The target is a PIN domain-containing protein from Chloroflexota.

Target sequence: MMRIDVALEGVARLGVDSAPFIYYIEEHPTYLAHVAPVFLAADTAQIELVTSTITVSEVLIHPLRLGADHLRDEYLDLFLNSANLEIQSIDIDVAQRAAALRVAHNIRLPDALQIGAALHAGCTAFLTNDRQLSRVNDLRVLIVDDFDPV

Starting minibinder sequence: NEEKIKYLKYMIKFLEEGYEYKEENGEDLSEIVNDDEAADEVLEKIAEEDPDDRAYDFAEDFRLFLKNYGIKDEETLEYFYDYLKRELEEAQ

Predicted starting complex, target first:
């Protein structure tokens, strides 16, 4: 199978689920190598990454419960200071899109909000490692596990 | 601290109830992470049986982490269970 940076040719805006951020920040032993090209492409302004405020909450819960202050600060630095990463707010349009996605595809509401945020922000692809989200066809869903590492 | 120790206890409890779910249903242990219905069953059992009204919340937060971290197999969960048991012992 191809690498994810090859699959992203022609994608200007990529929606990103919570898991790829965890792989990147926490240096996942397997998946870091799969997602690193995505974050490099963003760092070099070749793509815009979009995620929602849902991601911010989801990645911070575990560090907060453990008192892992350095890890919390790494996530916040990424979200607040990355030039080519947009944090999409959950407004009424995103909420309406999420409701439609849940009804159409029977996905859980947090996932529907993530994808709805990506759609609202004009993303044409969505990166996740949750295979259940492949049933969404409103945009191109890319599963991390389906791509070769760098 | 007391919050971290409580979180460790409920991370362990989630996995222990997961083993019971596995035995009762004949499924792989990783289903409690990757299948929403299996997860909900385990979490609701914890909420019904545990006297601490925060038990569900701690266990649910751990399940969210496991799912987002990409835990795909039973063997990895078994190693993590052993790791958490040691972490709890050392924290107490």
């Amino acid at each position: 199978m191809m690498r994810i940076d090859v699959a992203l040719e022609g994608v200007a805006r990529l929606g990103v689920d919570s898991a790829p951020f965890i792989y990147y920040i926490e240096e996942h032993p397997t998946y870091l190598a799969h997602v690193a090209p995505v974050f490099l492409a963003a760092d070099t302004a070749q793509i815009e990454l979009v995620t929602s405020t849902i991601t911010v909450s989801e990645v911070l819960i575990h560090p907060l419960r453990l008192g892992a202050d350095h890890l919390r600060d790494e996530y916040l630095d990424l979200f607040l200071n990355s030039a080519n990463l947009e944090i999409q707010s959950i407004d009424i349009d995103v909420a309406q899109r999420a409701a439609a996605l849940r009804v159409a595809h029977n996905i859980r509401l947090p996932d529907a909000l993530q994808i709805g945020a990506a759609l609202h922000a004009g993303c044409t692809a969505f990166l996740t490692n949750d295979r259940q989200l492949s049933r969404v066809n409103d945009l191109r869903v890319l599963i991390v596990d389906d791509f070769d590492p760098v | 601290n007391e919050e971290k120790i409580k979180y460790l206890k409920y991370m362990i409890k989630f996995l222990e109830e997961g083993y019971e779910y596995k035995e009762e249903n004949g499924e792989d242990l990783s289903e409690i992470v990757n299948d929403d219905e299996a997860a909900d069953e385990v979490l609701e059992k914890i909420a019904e049986e545990d006297p601490d009204d925060r038990a569900y919340d701690f266990a649910e937060d751990f399940r969210l982490f496991l799912k987002n971290y990409g835990i795909k197999d039973e063997e990895t969960l078994e190693y993590f269970y052993d790791y958490l048991k040691r972490e709890l012992e050392e924290a107490q």

All structures and binding outcomes here are computational predictions, and none has been measured.

The starting design is the first parent. Its K4 rests against target L66, and its F65 against target H62. If the budget covers only variants predicted to bind better, does K4R with F65I qualify?

It doesn't; predicted binding falls sharply. Both new side chains keep the same partners. Isoleucine may cover the histidine less well than an aromatic ring does, but the two substitutions cannot be judged separately.

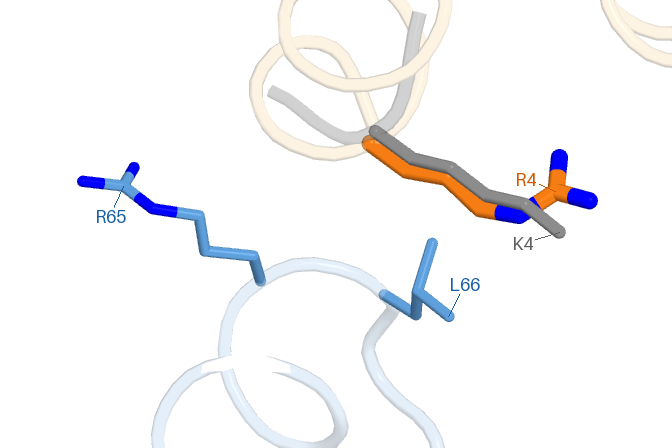
Binder K4R beside target R65 and L66, with the old side chain gray, the new one orange and target residues blue. Only one of the repeated predictions is pictured each time, with dashes for its possible hydrogen bonds; the text counts only contacts that most of the models share.

Binder Y7 hydrogen-bonds to target H62 and lies against H62, R65 and L66. Binder D61 touches target I61 and forms a salt bridge with R65. In which direction, if any, does binding change with Y7Q and D61L?

Downward: modelled binding deteriorates greatly. The variant cannot be placed reliably on the target, so its contacts are unknown. Removing a well-connected ring and a charge pair together probably costs too much support.

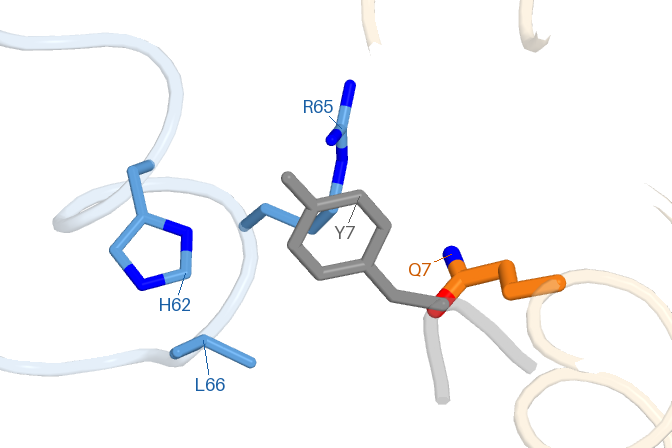
Binder Y7Q with target H62, R65 and L66.

Binder F58 leans on target R65, and binder N68 on target I22. Which way do F58D and N68R shift affinity?

Neither way; predicted affinity is about the same, and the parent stays. D58 forms a salt bridge with target R65, while R68 keeps target I22 and pairs with target E58. The new charge pairs may only repay the cost of shedding water and losing the ring.

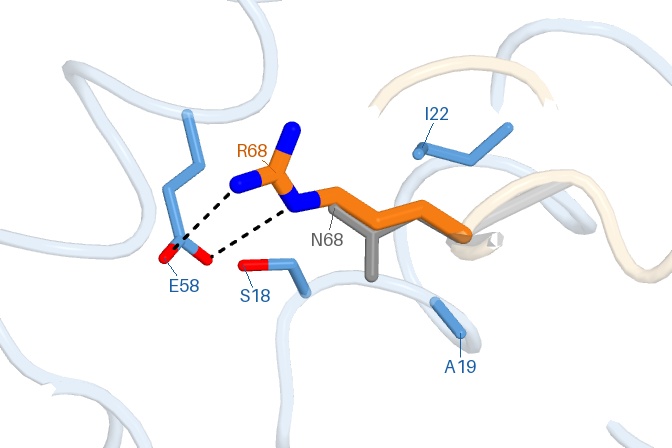
Binder N68R with target S18, A19, I22 and E58.

F58L alone replaces the binder ring that lies against target R65. Does it qualify as an improvement?

It doesn't; computed binding is flat. Leucine also rests on the arginine, which suggests that this contact does not require an aromatic side chain.

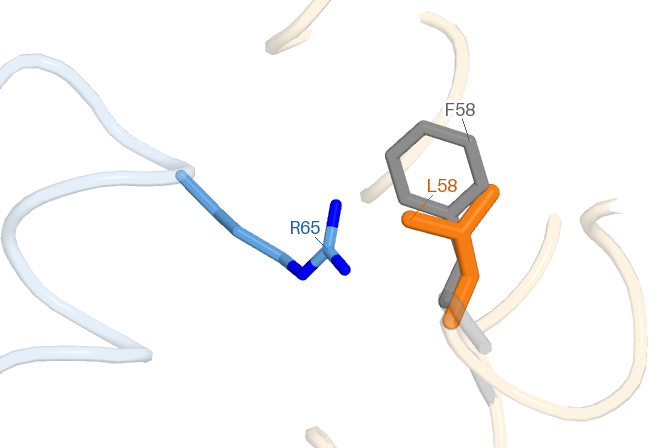
Binder F58L beside target R65.

F58M puts methionine at the same binder position, where phenylalanine meets target R65. What is the direction of any change in binding?

Upward: predicted binding improves, and this variant becomes the parent. M58 still touches target R65. The partner is unchanged, but a flexible, unbranched side chain may fit along the arginine more closely than phenylalanine or leucine.

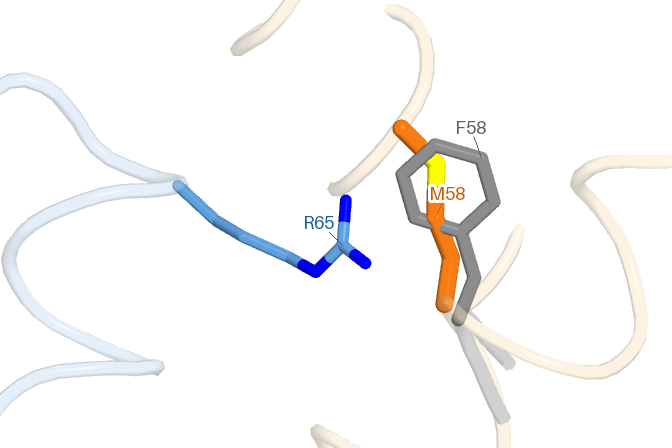
Binder F58M beside target R65.

Neither D35, in a binder loop, nor A39, in its third helix, keeps a steady contact with the target. Which way does affinity move with D35N and A39T?

Upward; affinity is predicted to rise, and both substitutions are carried forward. Neither new residue holds a target contact, so the contacts do not explain the gain. An indirect effect on charge or local shape is possible.

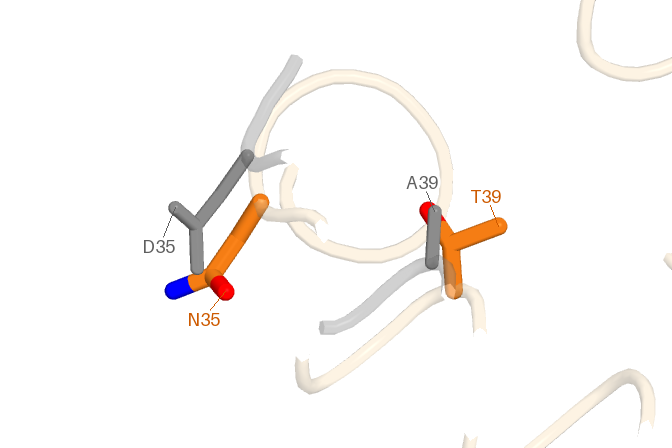
Binder D35N and A39T, with no target residue near enough to be drawn.

Binder D57 grazes target R65, while K72, in a binder loop, brushes target Y31, N129 and D145. Does D57G with K72L earn a place in a budget reserved for gains?

It doesn't; modelled binding goes down. G57 still grazes the arginine, and L72 has no lasting partner. Binder N68 gains contacts with target A19 and Y23, and binder I71 with target T30, evidently without compensating. Glycine may loosen the fourth helix, or the lysine's charge may be missed.

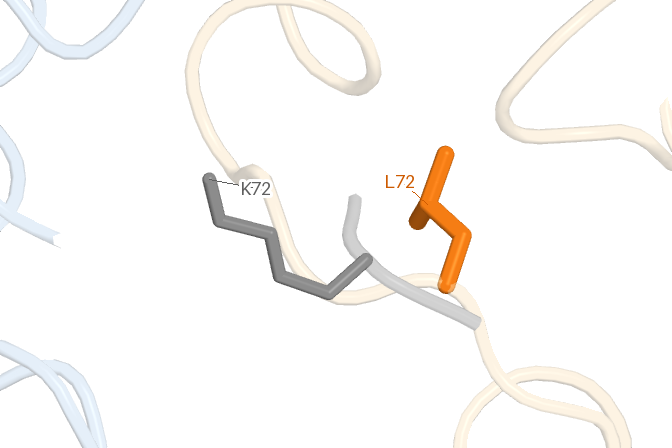
Binder K72L, with the old binder overlaid on the new pose and no target residue near enough to be drawn.

G18 in the binder's first helix and T76 in its fifth make no lasting target contact. How, if at all, does binding change with G18A and T76V?

Predicted binding deteriorates. Both positions remain without a steady partner, although binder K72 now touches target T30. The contacts offer no clear reason for the loss.

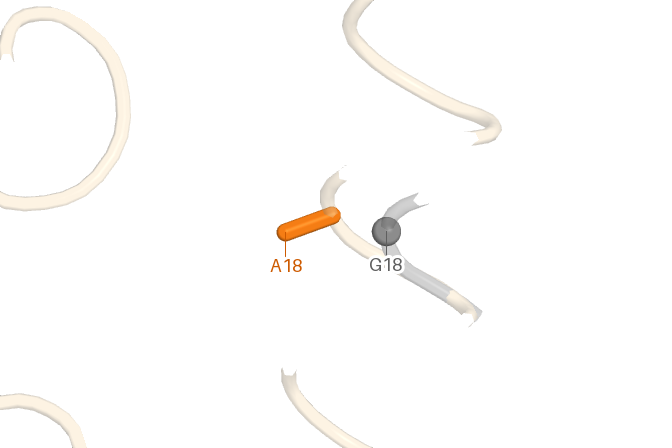
Binder G18A, with no target residue near enough to be drawn.

Binder D57 only skims target R65, whereas M58 lies against it. Which way do D57G and M58L shift affinity?

Neither way; computed affinity is about level, and the parent is kept. Both positions retain their contacts, though a salt bridge from binder E3 to target R65 disappears. Since glycine is tolerated here, K72L becomes the likelier cause of the loss when it accompanies D57G.

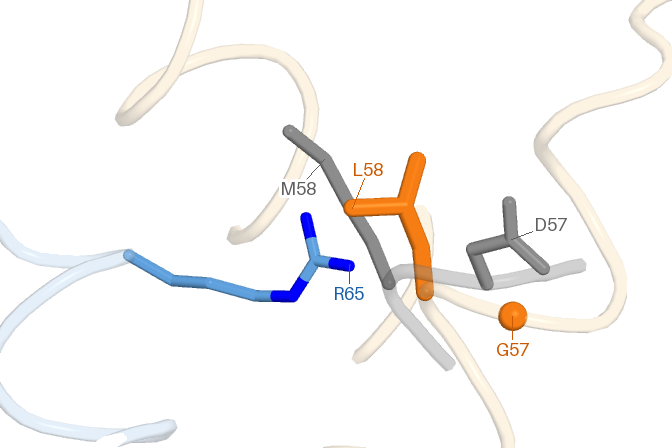
Binder M58L and D57G beside target R65.

Binder E3 pairs with the charge of target R65. Binder Y69 rests on target H28 and shares a backbone hydrogen bond with it. Is E3D with Y69F worth funding if only stronger binding counts?

It isn't; binding is expected to weaken. F69 preserves both interactions with the histidine, but D3 loses the salt bridge. Aspartate, one carbon shorter, probably cannot reach the arginine, although the missing tyrosine hydroxyl may also matter.

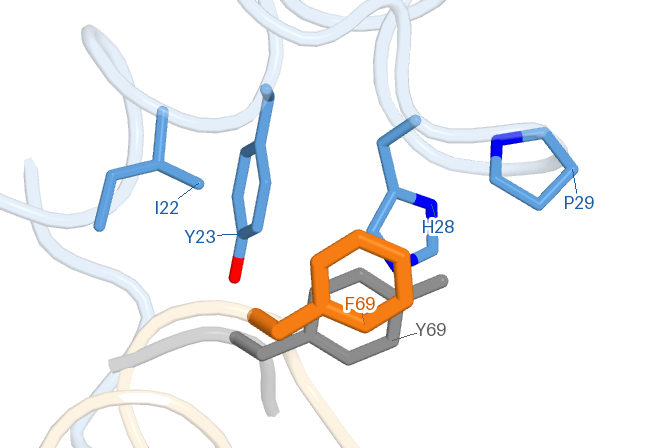
Binder Y69F with target I22, Y23, H28 and P29.

On the binder's fourth helix, D57 has only a glancing contact with target R65, and F65 sits against target H62. In which direction, if any, do D57Q and F65Y move binding?

Upward: modelled binding improves, and both substitutions enter the parent. Q57 hydrogen-bonds to target R65. Y65 keeps target H62 and also touches and hydrogen-bonds to target E26. Tyrosine seems to suit this site because it retains the ring and offers a hydroxyl to the carboxylate, though either substitution could supply the gain.

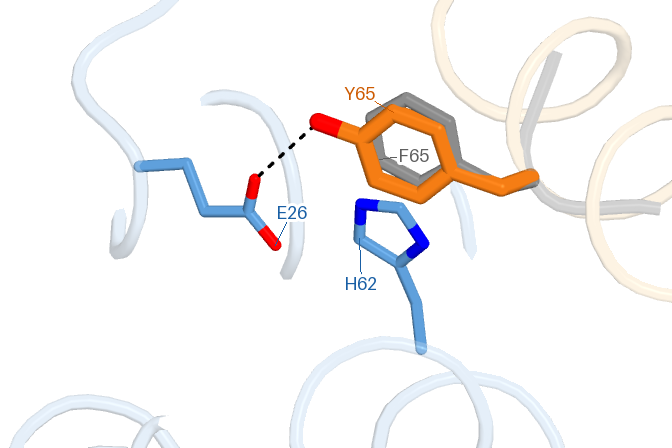
Binder F65Y with target E26 and H62.

Binder M58 lies along target R65, while binder T76 has no steady partner. What shift in affinity follows from M58L with T76V?

A downward one; predicted affinity drops. L58 still meets the arginine, and V76 makes no lasting contact. Binder G70 gains a backbone hydrogen bond to target H28, but binder D61 no longer presses against target R65. The fit around that arginine may suffer, though T76V also appears in an earlier loss and could be responsible.

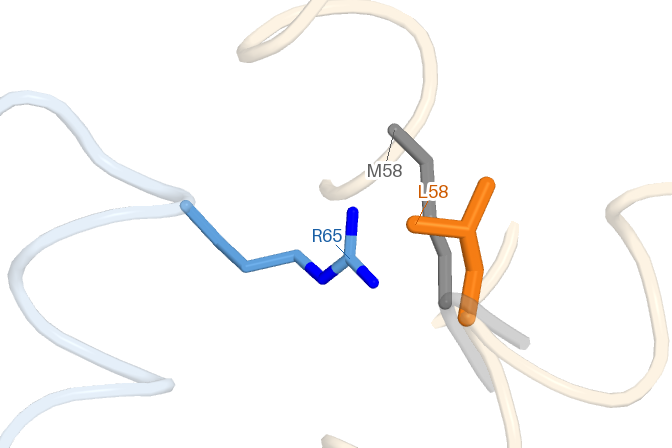
Binder M58L beside target R65.

Binder Y65 hydrogen-bonds to target E26 and touches H62, and binder Y69 rests on target H28. Does Y65H with Y69F qualify as a gain?

It doesn't; computed binding falls steeply. H65 touches and hydrogen-bonds to target H62 but loses E26. F69 keeps target H28 and adds I22, while the salt bridge between binder K72 and target D145 disappears. Histidine may be too short to reach the glutamate, though neither substitution is tested alone.

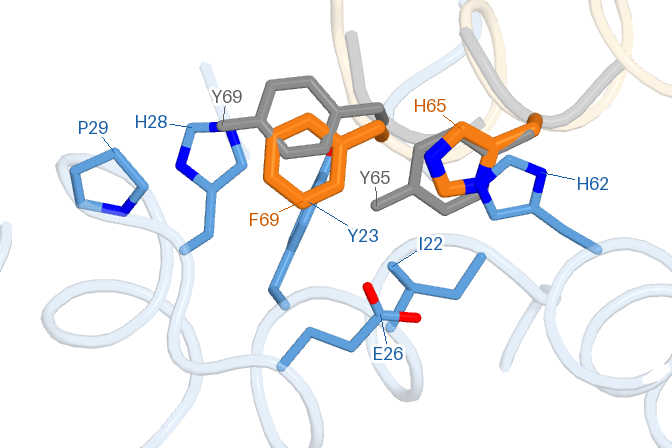
Binder Y69F and Y65H with target residues including I22, E26, H28 and H62.

In the current parent, K72 lies against target D145 and forms a salt bridge with it. What is the direction of any change with K72L alone?

Downward: predicted binding deteriorates. L72 finds no steady partner. Binder M11 now meets target H62, and binder I71 meets target T30 and Y31, but these contacts apparently cannot replace the charge pair.

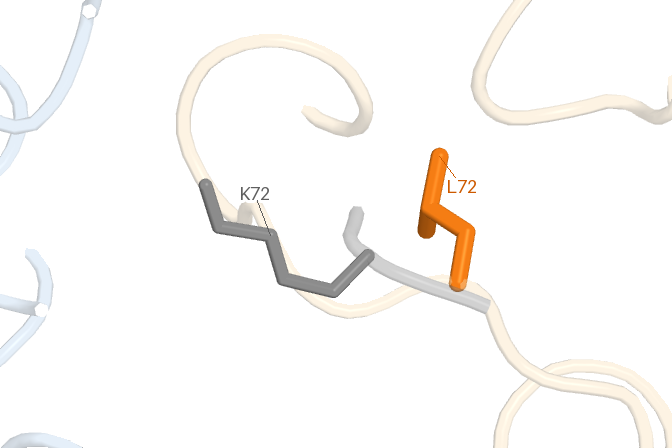
Binder K72L, with the old binder superimposed on the new pose and no target residue close enough to show.

F14, in the binder's first helix, has no steady target contact, while binder K72 pairs with target D145. Which way do F14G and K72L shift affinity?

Far downward, by prediction. Neither new residue holds a target contact. Binder L8 and M11 settle against target L66 and H62, respectively, and binder D61 loses its close packing with target R65. The drop is larger than with K72L alone, suggesting that F14 supports the binder's fold in a way glycine cannot.

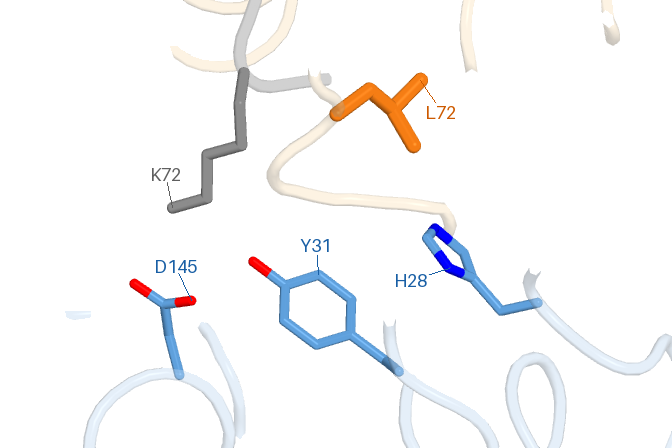
Binder K72L with target H28, Y31 and D145.

Binder Y65 spans target E26 and H62, and binder K72 reaches target D145. On a budget limited to improvements, does Y65F with K72L make the cut?

It doesn't; modelled binding is much weaker. F65 keeps only target H62, L72 merely brushes target H28 and P29, and binder Q57 loses its hydrogen bond to target R65. Removing the hydroxyl seems to compound the cost of removing the lysine.

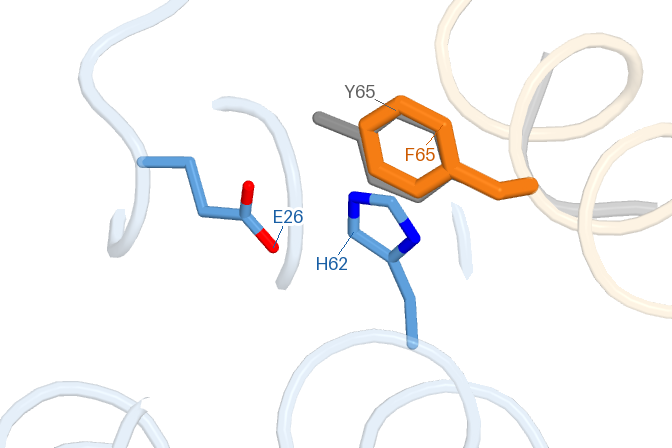
Binder Y65F with target E26 and H62.

Binder M58 touches target R65, and binder Y65 engages target E26 and H62. How, if at all, does binding change with M58L and Y65F?

It is predicted to deteriorate. L58 and F65 keep target R65 and H62, but the bond to target E26 goes, as does the packing of binder D61 against the arginine. Binder N34 and G70 gain backbone hydrogen bonds to target R108 and H28, and binder K72 meets target Y31. The missing hydroxyl is again a plausible cause, though leucine may contribute.

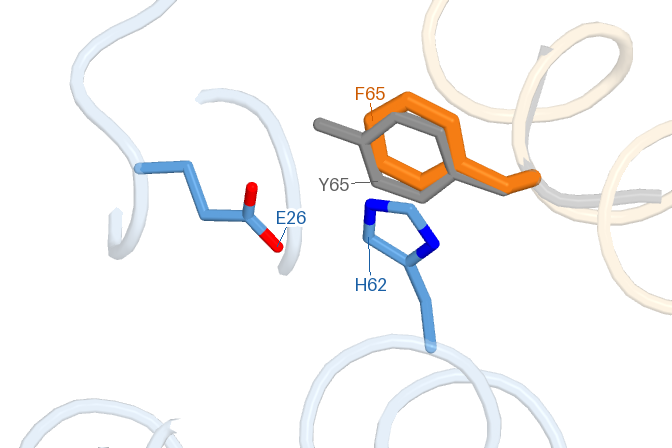
Binder Y65F beside target E26 and H62.

L8, in the binder's first helix, only grazes target L66. Which way does L8S move affinity?

Downward; computed affinity drops sharply. S8 has no steady contact, and binder D61 stops packing against target R65. So light a touch seems insufficient to explain the loss. Leucine more likely helps hold the binder's helices in place, which small, polar serine would do poorly.

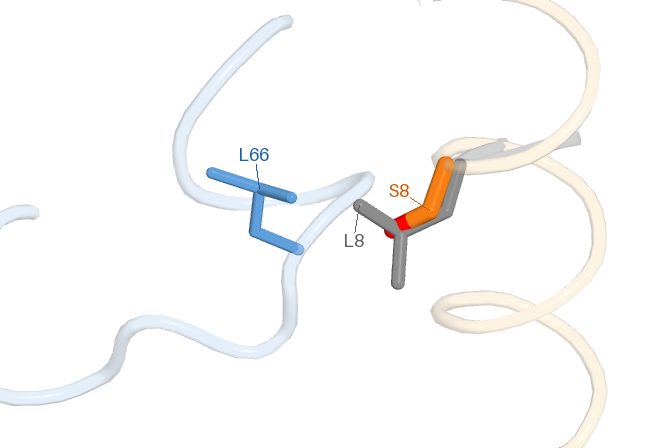
Binder L8S beside target L66.

The best design carries D35N, A39T, D57Q, F58M and F65Y, and is predicted to bind far better than the starting design, with a confidently modelled interface.

Final sequence: NEEKIKYLKYMIKFLEEGYEYKEENGEDLSEIVNNDEATDEVLEKIAEEDPDDRAYQMAEDFRLYLKNYGIKDEETLEYFYDYLKRELEEAQ

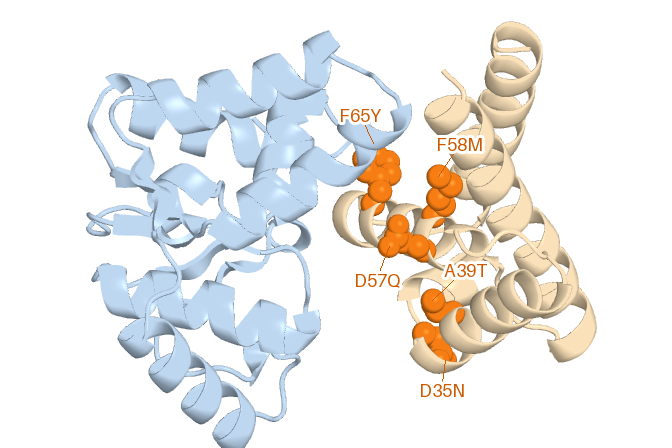
The whole final complex, with the target pale blue, the binder pale orange and side chains that differ from the start as orange spheres.

The predictions favor a binder whose first and fourth helices surround target H62, R65 and L66. Binder Y7 touches all three, and binder K4 adds contact with L66. Target R65 suits a mixed setting of acidic side chains at binder positions 3 and 61, a hydrogen-bonding glutamine at 57 and a flexible methionine at 58. Tyrosine is favored at binder position 65, with its ring on target H62 and its hydrogen bond to target E26, and a positive side chain at 72 complements target D145.

Around these, binder L64, N68 and Y69 rest on target E58, I22 and H28, respectively, and binder D36 pairs with target R108. Binder N35 and T39 are favored together, for reasons the contacts do not reveal.

The predictions argue against replacing the binder's lysine at 72 with leucine, and against small residues at binder positions 8 and 14, where hydrophobic bulk seems to matter despite little target contact. On the evidence of paired substitutions, they also disfavor shortening binder E3, giving up the tyrosine at 65, or removing Y7 and D61 together. An added contact or salt bridge does not by itself ensure better predicted binding.